# A nanobody against a DUF3990 domain protein

An arginine on a glutamate-rich helix was the landmark of this site, with a proline-containing loop lying nearby. The target was a DUF3990 domain-containing protein from Eubacteriales, possibly a single domain of it, and the binder was a nanobody (VHH). All structures and binding changes described here were predicted by a computational model, not observed.

Target sequence: MTKEDVLEKALRSYSAYYDVNRETPEAPFAAEAVFHSHSSTYFLTKSATIGEAESNEYVFFALADRLDEENFQRLDSLAWEKGLNRVTPHANHRNTDVSLIIIASSVTEEAERMVRTRSHYKNYRFSLQGFSHYHLIVLDLSREKVTCNRQGRSMRKIFSKIFTLQEKERKK

Starting nanobody: QVQLQESGGGLVQAGGSLRLSCAASGSIPRFYSAGWYRQAPGKQREFVAISLYTNKYVAGSVKGRFTISRDNAKNTVYLQMNSLEPEDTAVYYCNVWDTARDYWGQGTQVTVSA

This is the structural model for those sequences.
């Protein structure tokens, strides 16, 4: 199973609710996905005002032959910066999250440790105009293993299914 | 196109210090990252330090001894090497990255004698 095969399977998880860009992603990323949602705003005041709360997610997909300390730092820094540059904070903005999904043929122990502890956060006007969280997920093809930071843990099971389904196909 | 010129290498006794410089020239605008790598004879080139837009990182083997910095007005990146050890002996290469390509210097020799 190649990095490109795994990327295509991962992108299917995003196809229902995300706008997926496979054709013109910003270098060095292999794909991007964007989510925008507007939902009712719930206010905790006497004169509760109903408005829309804007939630967004910018997802960057990268491929690596060998993810090490150095190329992880490049991808991590660039994804966070590119994602933050797309945020437009305002009164109805609840959050804009940034996700980095790295699909690597192999991952060094140093890079794996960095992934587990990596955290980025930004708030806007003391959170009155929302916040940005960072979701980091790394798929290690050599070990068929998913490593993530704290905020990426909710996606771990979804990506792990790529490896378990592939293993079942190989056994048949 | 893009030219990288390293300087500041040489022979130094263990415990000593050196500062490497890498001057970038050409018509290419500022790069996203600049860094240093080293290669000892018979070994693979290894990462030493990287300066990104807002962050800097050094390899664990040199943490606390080496510091990377930039002077953007001079398009120059520096590696300050303190408490040098014989195992730091290598050719040191400057690298810059523009998110698509890596550019490399010719290297400068650092030799640390016991």
């Amino acid at each position: 199973m190649t990095k490109e095969d795994v990327l295509e399977k991962a992108l299917r998880s995003y196809s229902a609710y995300y706008d997926v860009n496979r054709e013109t992603p910003e270098a060095p990323f292999a794909a991007e996905a964007v989510f925008h949602s507007h939902s009712s705003t719930y206010f905790l005041t006497k004169s509760a005002t109903i408005g829309e709360a804007e939630s967004n997610e910018y997802v960057f997909f990268a491929l690596a032959d060998r993810l090490d300390e150095e190329n992880f730092q490049r991808l991590d820094s660039l994804a966070w910066e590119k994602g933050l540059n797309r945020v437009t904070p305002h009164a109805n903005h609840r959050n804009t999250d940034v996700s980095l999904i790295i699909i690597a043929s192999s991952v060094t122990e140093e890079a794996e440790r960095m992934v587990r502890t990596r955290s980025h956060y930004k708030n806007y006007r003391f959170s009155l105009q929302g916040f940005s969280h960072y979701h980091l997920i790394v798929l290690d093809l050599s070990r068929e293993k998913v490593t993530c930071n704290r905020q990426g843990r909710s996606m771990r099971k979804i990506f792990s299914k790529i490896f378990t389904l592939q293993e079942k196909e190989r056994k048949k | 196109q893009v030219q990288l010129q390293e300087s500041g290498g040489g022979l130094v006794q263990a415990g000593g210090s050196l500062r490497l410089s890498c001057a970038a020239s050409g018509s290419i605008p500022r790069f996203y990252s600049a860094g240093w790598y080293r290669q000892a004879p018979g070994k693979q080139r290894e990462f030493v330090a990287i300066s990104l837009y807002t962050n800097k990182y050094v390899a664990g083997s040199v943490k606390g001894r080496f510091t990377i910095s930039r002077d953007n007005a001079k398009n120059t990146v520096y590696l300050q090497m303190n408490s040098l050890e014989p195992e730091d002996t290598a050719v040191y290469y400057c690298n810059v990255w523009d998110t698509a390509r890596d550019y490399w210097g010719q290297g400068t020799q650092v030799t640390v004698s016991a």

Numbering runs sequentially along each chain and follows no antibody scheme. Every replacement was in the binder, and each step was made on and compared with the parent, meaning the best design up to that point.

In the starting model, the binder's N95, W97 and D102 in CDR3 gathered around target R74. Binder Y32 in CDR1, and L52, Y53 and Y57 in CDR2, lay along the same helix, while the framework residues Y37 and F47 met target E70.

## CDR3 and CDR2 along the target helix

In the first step, T99V was a large predicted loss for binding. Binder T99, in CDR3, had rested against target L78, but the variant could not be placed on the target with confidence. Valine has nearly the shape of threonine, with a methyl in place of the hydroxyl. This suggested that the hydroxyl mattered, even beside a leucine.

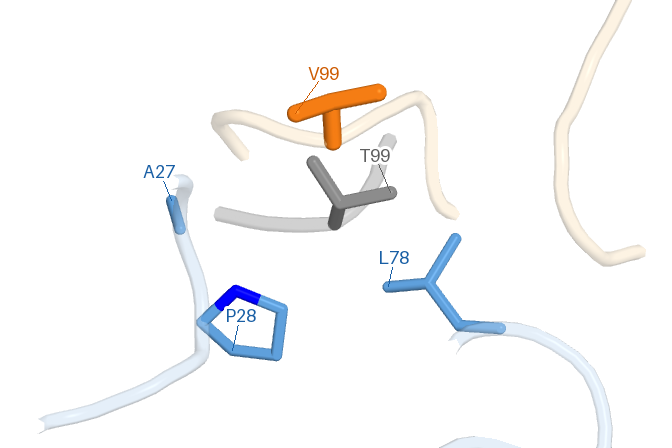
T99V overlaid on the parent's pose near target A27, P28 and L78, with the old side chain gray, the new one orange and target residues blue. Throughout, dashed lines are the polar contacts of just the one model drawn; the text goes by what most predictions agree on, which may be fewer bonds.

For L52F, modelled binding to the target fell far below that of the parent. Binder L52, in CDR2, had nestled against target Q73, R74 and S77, and with phenylalanine no reliable binding mode emerged. The side chain stayed hydrophobic, so the likelier problem was fitting a larger, rigid ring against the helix.

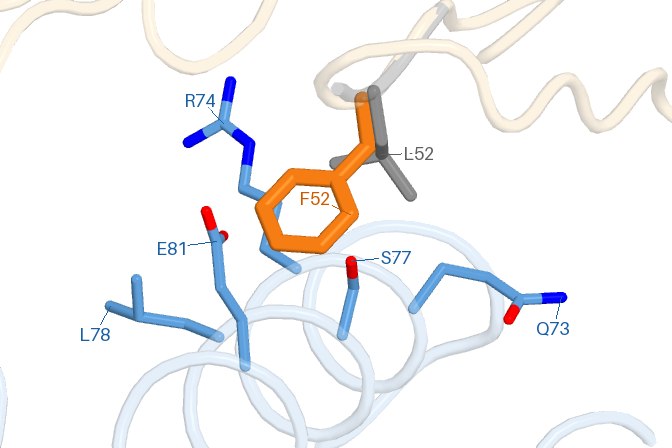
L52F superimposed on the parent's pose, with target Q73, R74, S77, L78 and E81.

With L52V+T99W, the binder was predicted to underperform the parent badly. Valine shortened the side chain that had reached target Q73, R74 and S77, while tryptophan put a bulky ring system where threonine had met target L78. The model settled on no dependable complex. A gap at one position or crowding at the other could have been responsible.

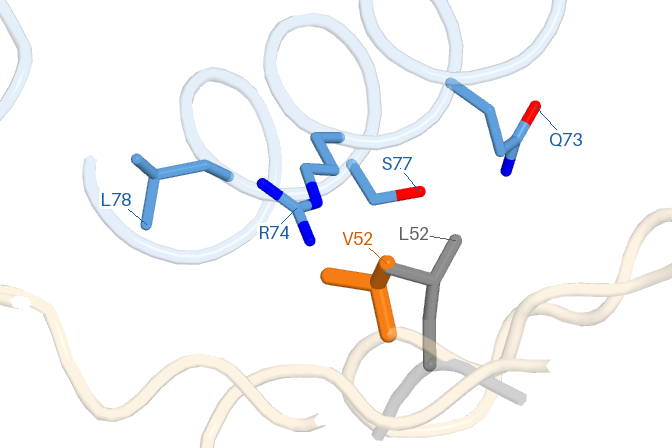
L52V beside target Q73, R74, S77 and L78.

The L52R variant was a much worse predicted binder than the parent. Leucine's packing against the helix gave way to an uncertain placement of the whole nanobody. Although the target helix was rich in acidic residues, this position faced R74, so a second arginine plausibly brought charge repulsion as well as extra length.

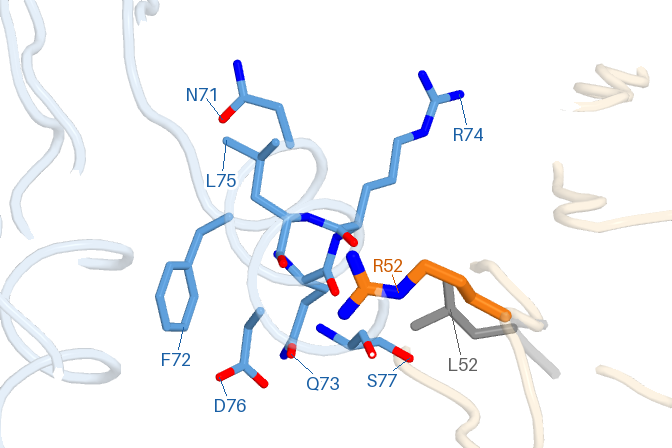
L52R laid onto the parent's pose along target N71 to S77, including R74.

The T99Y variant lost much of its predicted affinity. No trustworthy pose replaced the one in which threonine had touched target L78. Tyrosine kept a hydroxyl but carried it at the far end of a ring, suggesting that the group's position and the side chain's size also counted.

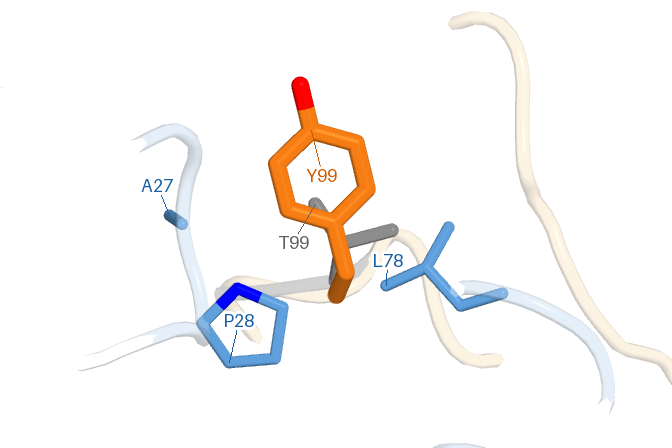
T99Y next to target A27, P28 and L78.

## The surroundings of target R74 and L78

V58L+N95K was a heavy loss for binding in the model. Binder V58, in CDR2, had made no consistent contact with the target, whereas N95 had hydrogen-bonded to target R74. The variant had no well-defined binding mode. Lysine cannot accept a hydrogen bond from arginine and would repel it, making N95K the likelier cause, though it was not tested alone.

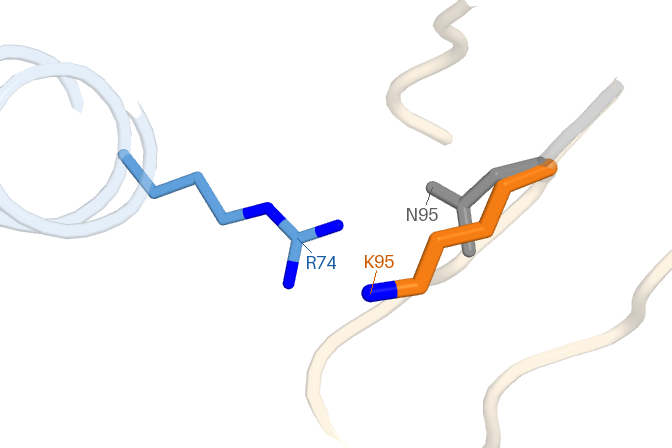
N95K shown on the parent's pose with target R74.

For Y53M+T99L, computed binding came out far weaker than the parent's. Binder Y53 had leaned on target E81 and T99 on target L78, and neither new side chain could be assigned reliable contacts. Leucine might seem a natural partner for L78, but like valine it lacked a hydroxyl. Losing the aromatic ring at position 53 may also have contributed.

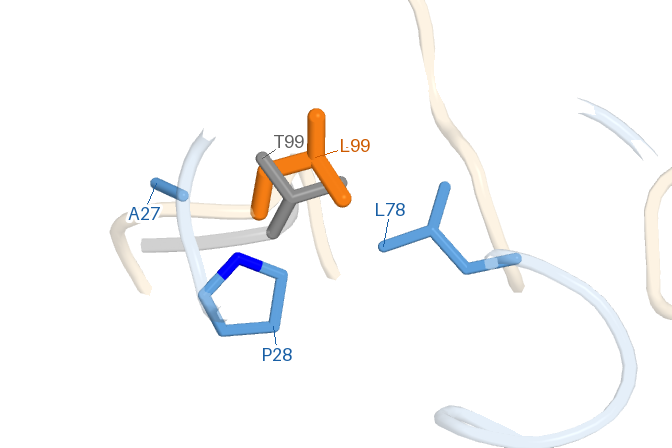
T99L near target A27, P28 and L78.

With T99D, the binder was expected to perform far worse than the parent, and its position on the target became uncertain. Aspartate is small and polar, but it put a charge where threonine had touched target L78, and it normally cannot donate a hydrogen bond. Polarity alone did not appear to satisfy this position.

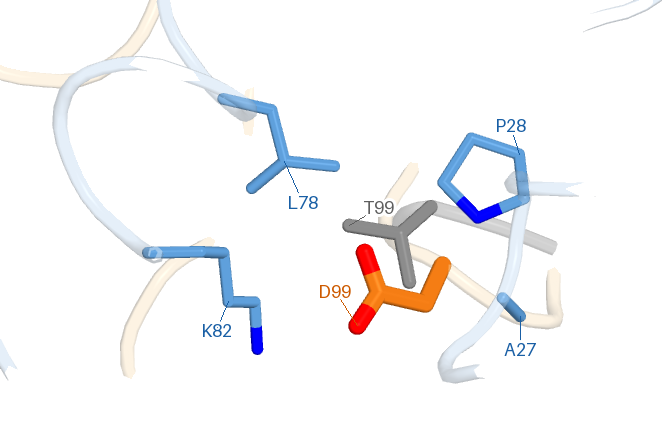
T99D overlaid on the parent's pose among target A27, P28, L78 and K82.

The Y32I+W97Q variant was predicted to be a far poorer binder than the parent. Binder Y32 had packed against target S77, L78 and E81, hydrogen-bonding to S77 and E81 and to the backbone of S77 and L78. Binder W97 had lain against target P28 and R74, both good partners for an aromatic face. With both rings gone, no convincing complex formed, and the effects of the two replacements could not be separated. The starting design remained the parent.

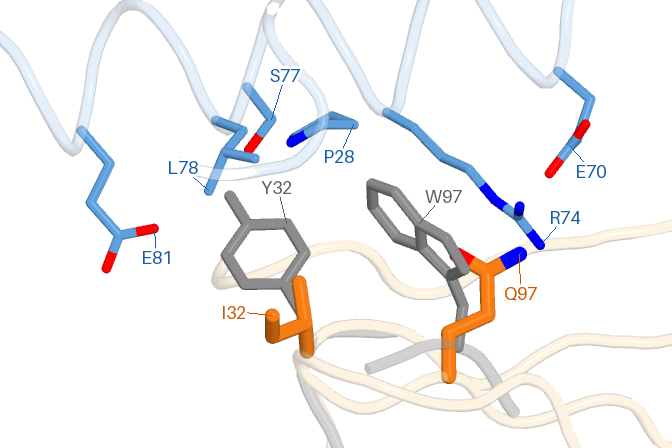
Y32I+W97Q on the parent's pose, with target P28, E70, R74, S77, L78 and E81.

## The flanks of the site, at target E69 and A27

The A59T variant gained predicted affinity. Binder A59, in CDR2, had had no stable contact with the target, while threonine formed a hydrogen bond to target E69. A hydroxyl is a good donor to a carboxylate, which probably explained the gain, even though binder L52 stopped packing against target R74. This variant became the parent.

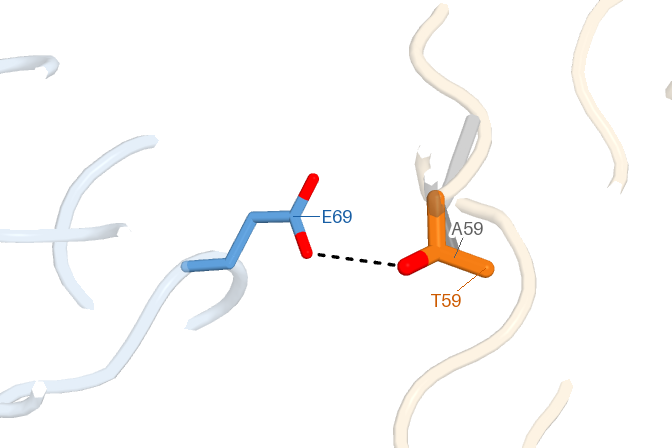
A59T beside target E69.

L52K+Y57K was a severe predicted loss for binding. In the new parent, binder L52 had touched target Q73 and S77, and binder Y57 had both packed against Q73 and hydrogen-bonded to it. The double lysine variant found no credible pose. Flexible, charged chains were presumably poor substitutes for these packing surfaces, particularly with target R74 close to position 52.

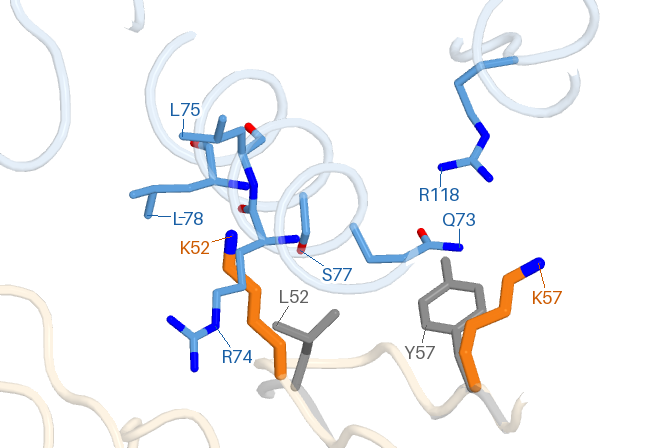
L52K+Y57K superimposed on the parent's pose near target Q73, R74, S77 and R118.

For T59A+T99S, modelled binding rose far above that of the parent. Returning to alanine at position 59 gave up the hydrogen bond to target E69. Binder S99 kept threonine's contact with target L78 and added a hydrogen bond to the backbone of target A27, in the neighboring loop.

Contacts shifted elsewhere too. Binder Y32 exchanged its hydrogen bonds to target S77 and E81 for packing and a hydrogen bond with K82. Binder L52 regained target R74, and binder F47 lost target E69.

Because A59T was undone, this variant differed from the start only by T99S, and its large predicted advantage over the start could be credited to serine. Shedding threonine's methyl may have let the hydroxyl reach the loop backbone. A need for a small, neutral hydrogen-bond donor would also fit every other replacement tried at position 99. This variant was carried forward as the parent.

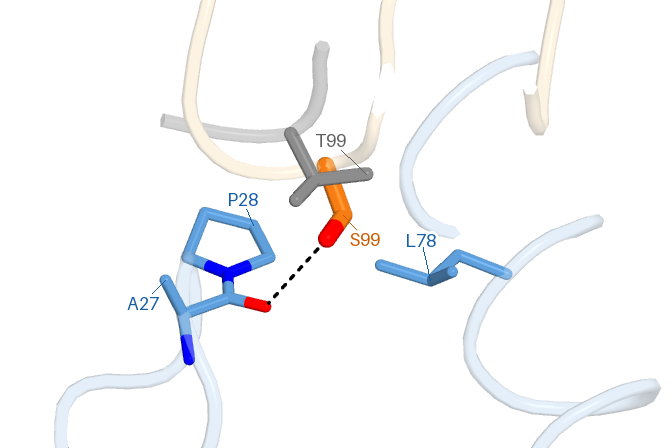
T99S with target A27, P28 and L78.

With Y57A+D102Y, the binder was computed to fall well short of the parent. Binder Y57 had by then been packing against target E69, Q73 and M114, with a hydrogen bond to E69, and binder D102 had formed a salt bridge with target R74. Alanine removed the ring and tyrosine removed the charge, leaving no dependable binding mode. Either loss might have been enough.

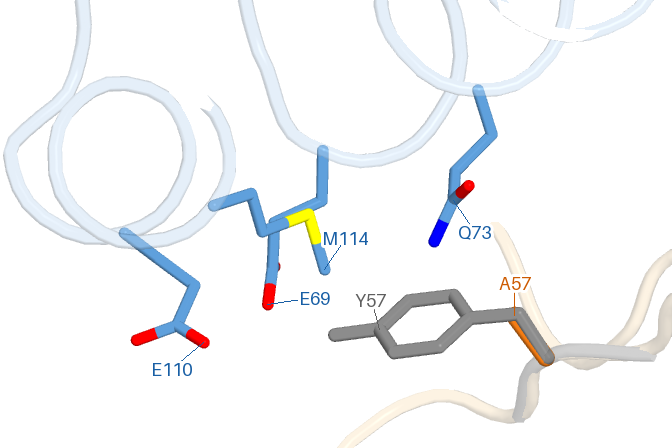
Y57A laid onto the parent's pose, facing target E69, Q73, E110 and M114.

## CDR1 against target L78, E81 and K82

The Y32E+S33Y variant was a much weaker binder than the parent in the prediction. Binder Y32 had covered target L78, E81 and K82 and hydrogen-bonded to K82, while its neighbor S33 had only grazed target R74. The variant's placement was unresolved. Glutamate could in principle pair with K82, but it would also sit near the like-charged E81, and the new ring at position 33 may have crowded the helix.

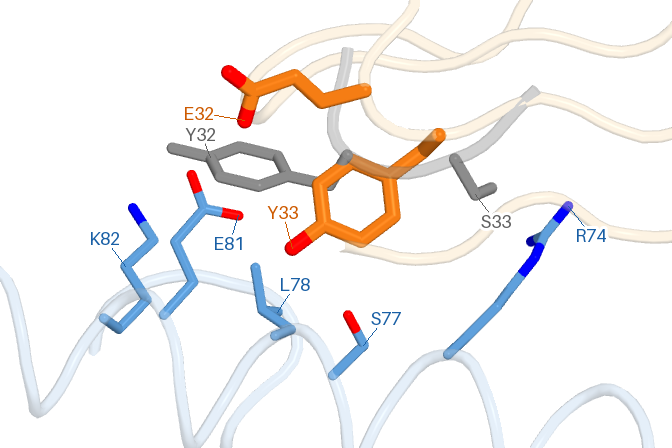
Y32E+S33Y shown on the parent's pose with target R74, S77, L78, E81 and K82.

The Y32L+N95S variant suffered a steep drop in predicted affinity, and no reliable complex was obtained. Leucine could not reproduce tyrosine's hydrogen bond to target K82 or its flat packing surface. Serine may have been too short to keep asparagine's hydrogen bond to target R74. The blame could not be divided between them, and the parent was kept.

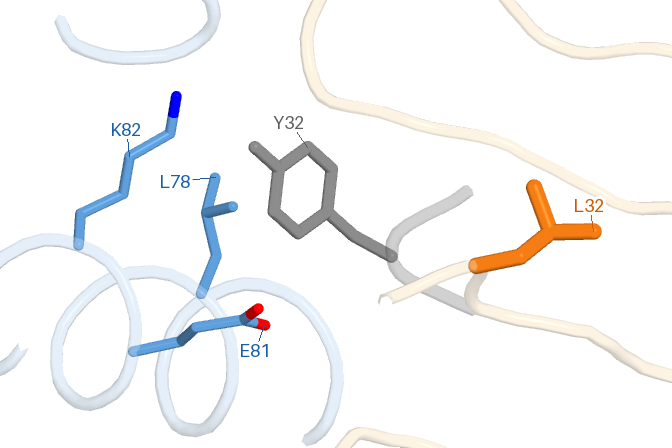
Y32L overlaid on the parent's pose beside target L78, E81 and K82.

## What the target wants from a binder

The best design came from the T59A+T99S step and was the starting nanobody with T99S alone. It was predicted to bind far better than the start, through a confidently modelled interface.

Final nanobody: QVQLQESGGGLVQAGGSLRLSCAASGSIPRFYSAGWYRQAPGKQREFVAISLYTNKYVAGSVKGRFTISRDNAKNTVYLQMNSLEPEDTAVYYCNVWDSARDYWGQGTQVTVSA

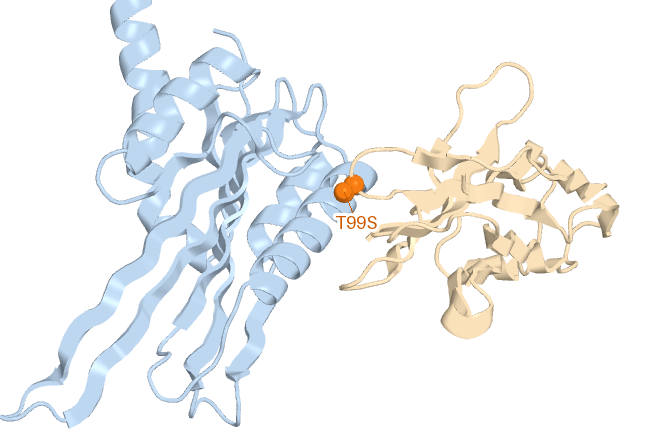
The final complex, with the target pale blue, the binder pale orange and the side chain that differs from the start as orange spheres.

The predictions favored a binder that surrounded target R74 with complementary groups: an acid at position 102, hydrogen-bonding partners at N95 and Y37, and an aromatic face at W97, which also covered target P28 and L78. At position 99 they favored serine, small and neutral, linking L78 to the backbone of A27. Hydrophobic, bulky and acidic replacements there all fared badly.

Along the helix, the predictions favored leucine at binder position 52, against target Q73, R74 and S77. The best design also kept tyrosines at 32, 53 and 57, although these, like N95, W97 and D102, were only ever replaced in pairs of edits, so their individual weight remained uncertain. Further modelled contacts joined binder R30 to target E81, T54 to target S77, W80 and H120, N55 to target Q73, and Y37 and F47 to target E70. Threonine at 59 offered a hydrogen bond to target E69, but was never combined with S99.

The predictions argued against positive charge near target R74, against resizing binder L52, and against stripping aromatic rings from the interface. The changes they favored were small ones that brought a hydroxyl within reach of a polar partner.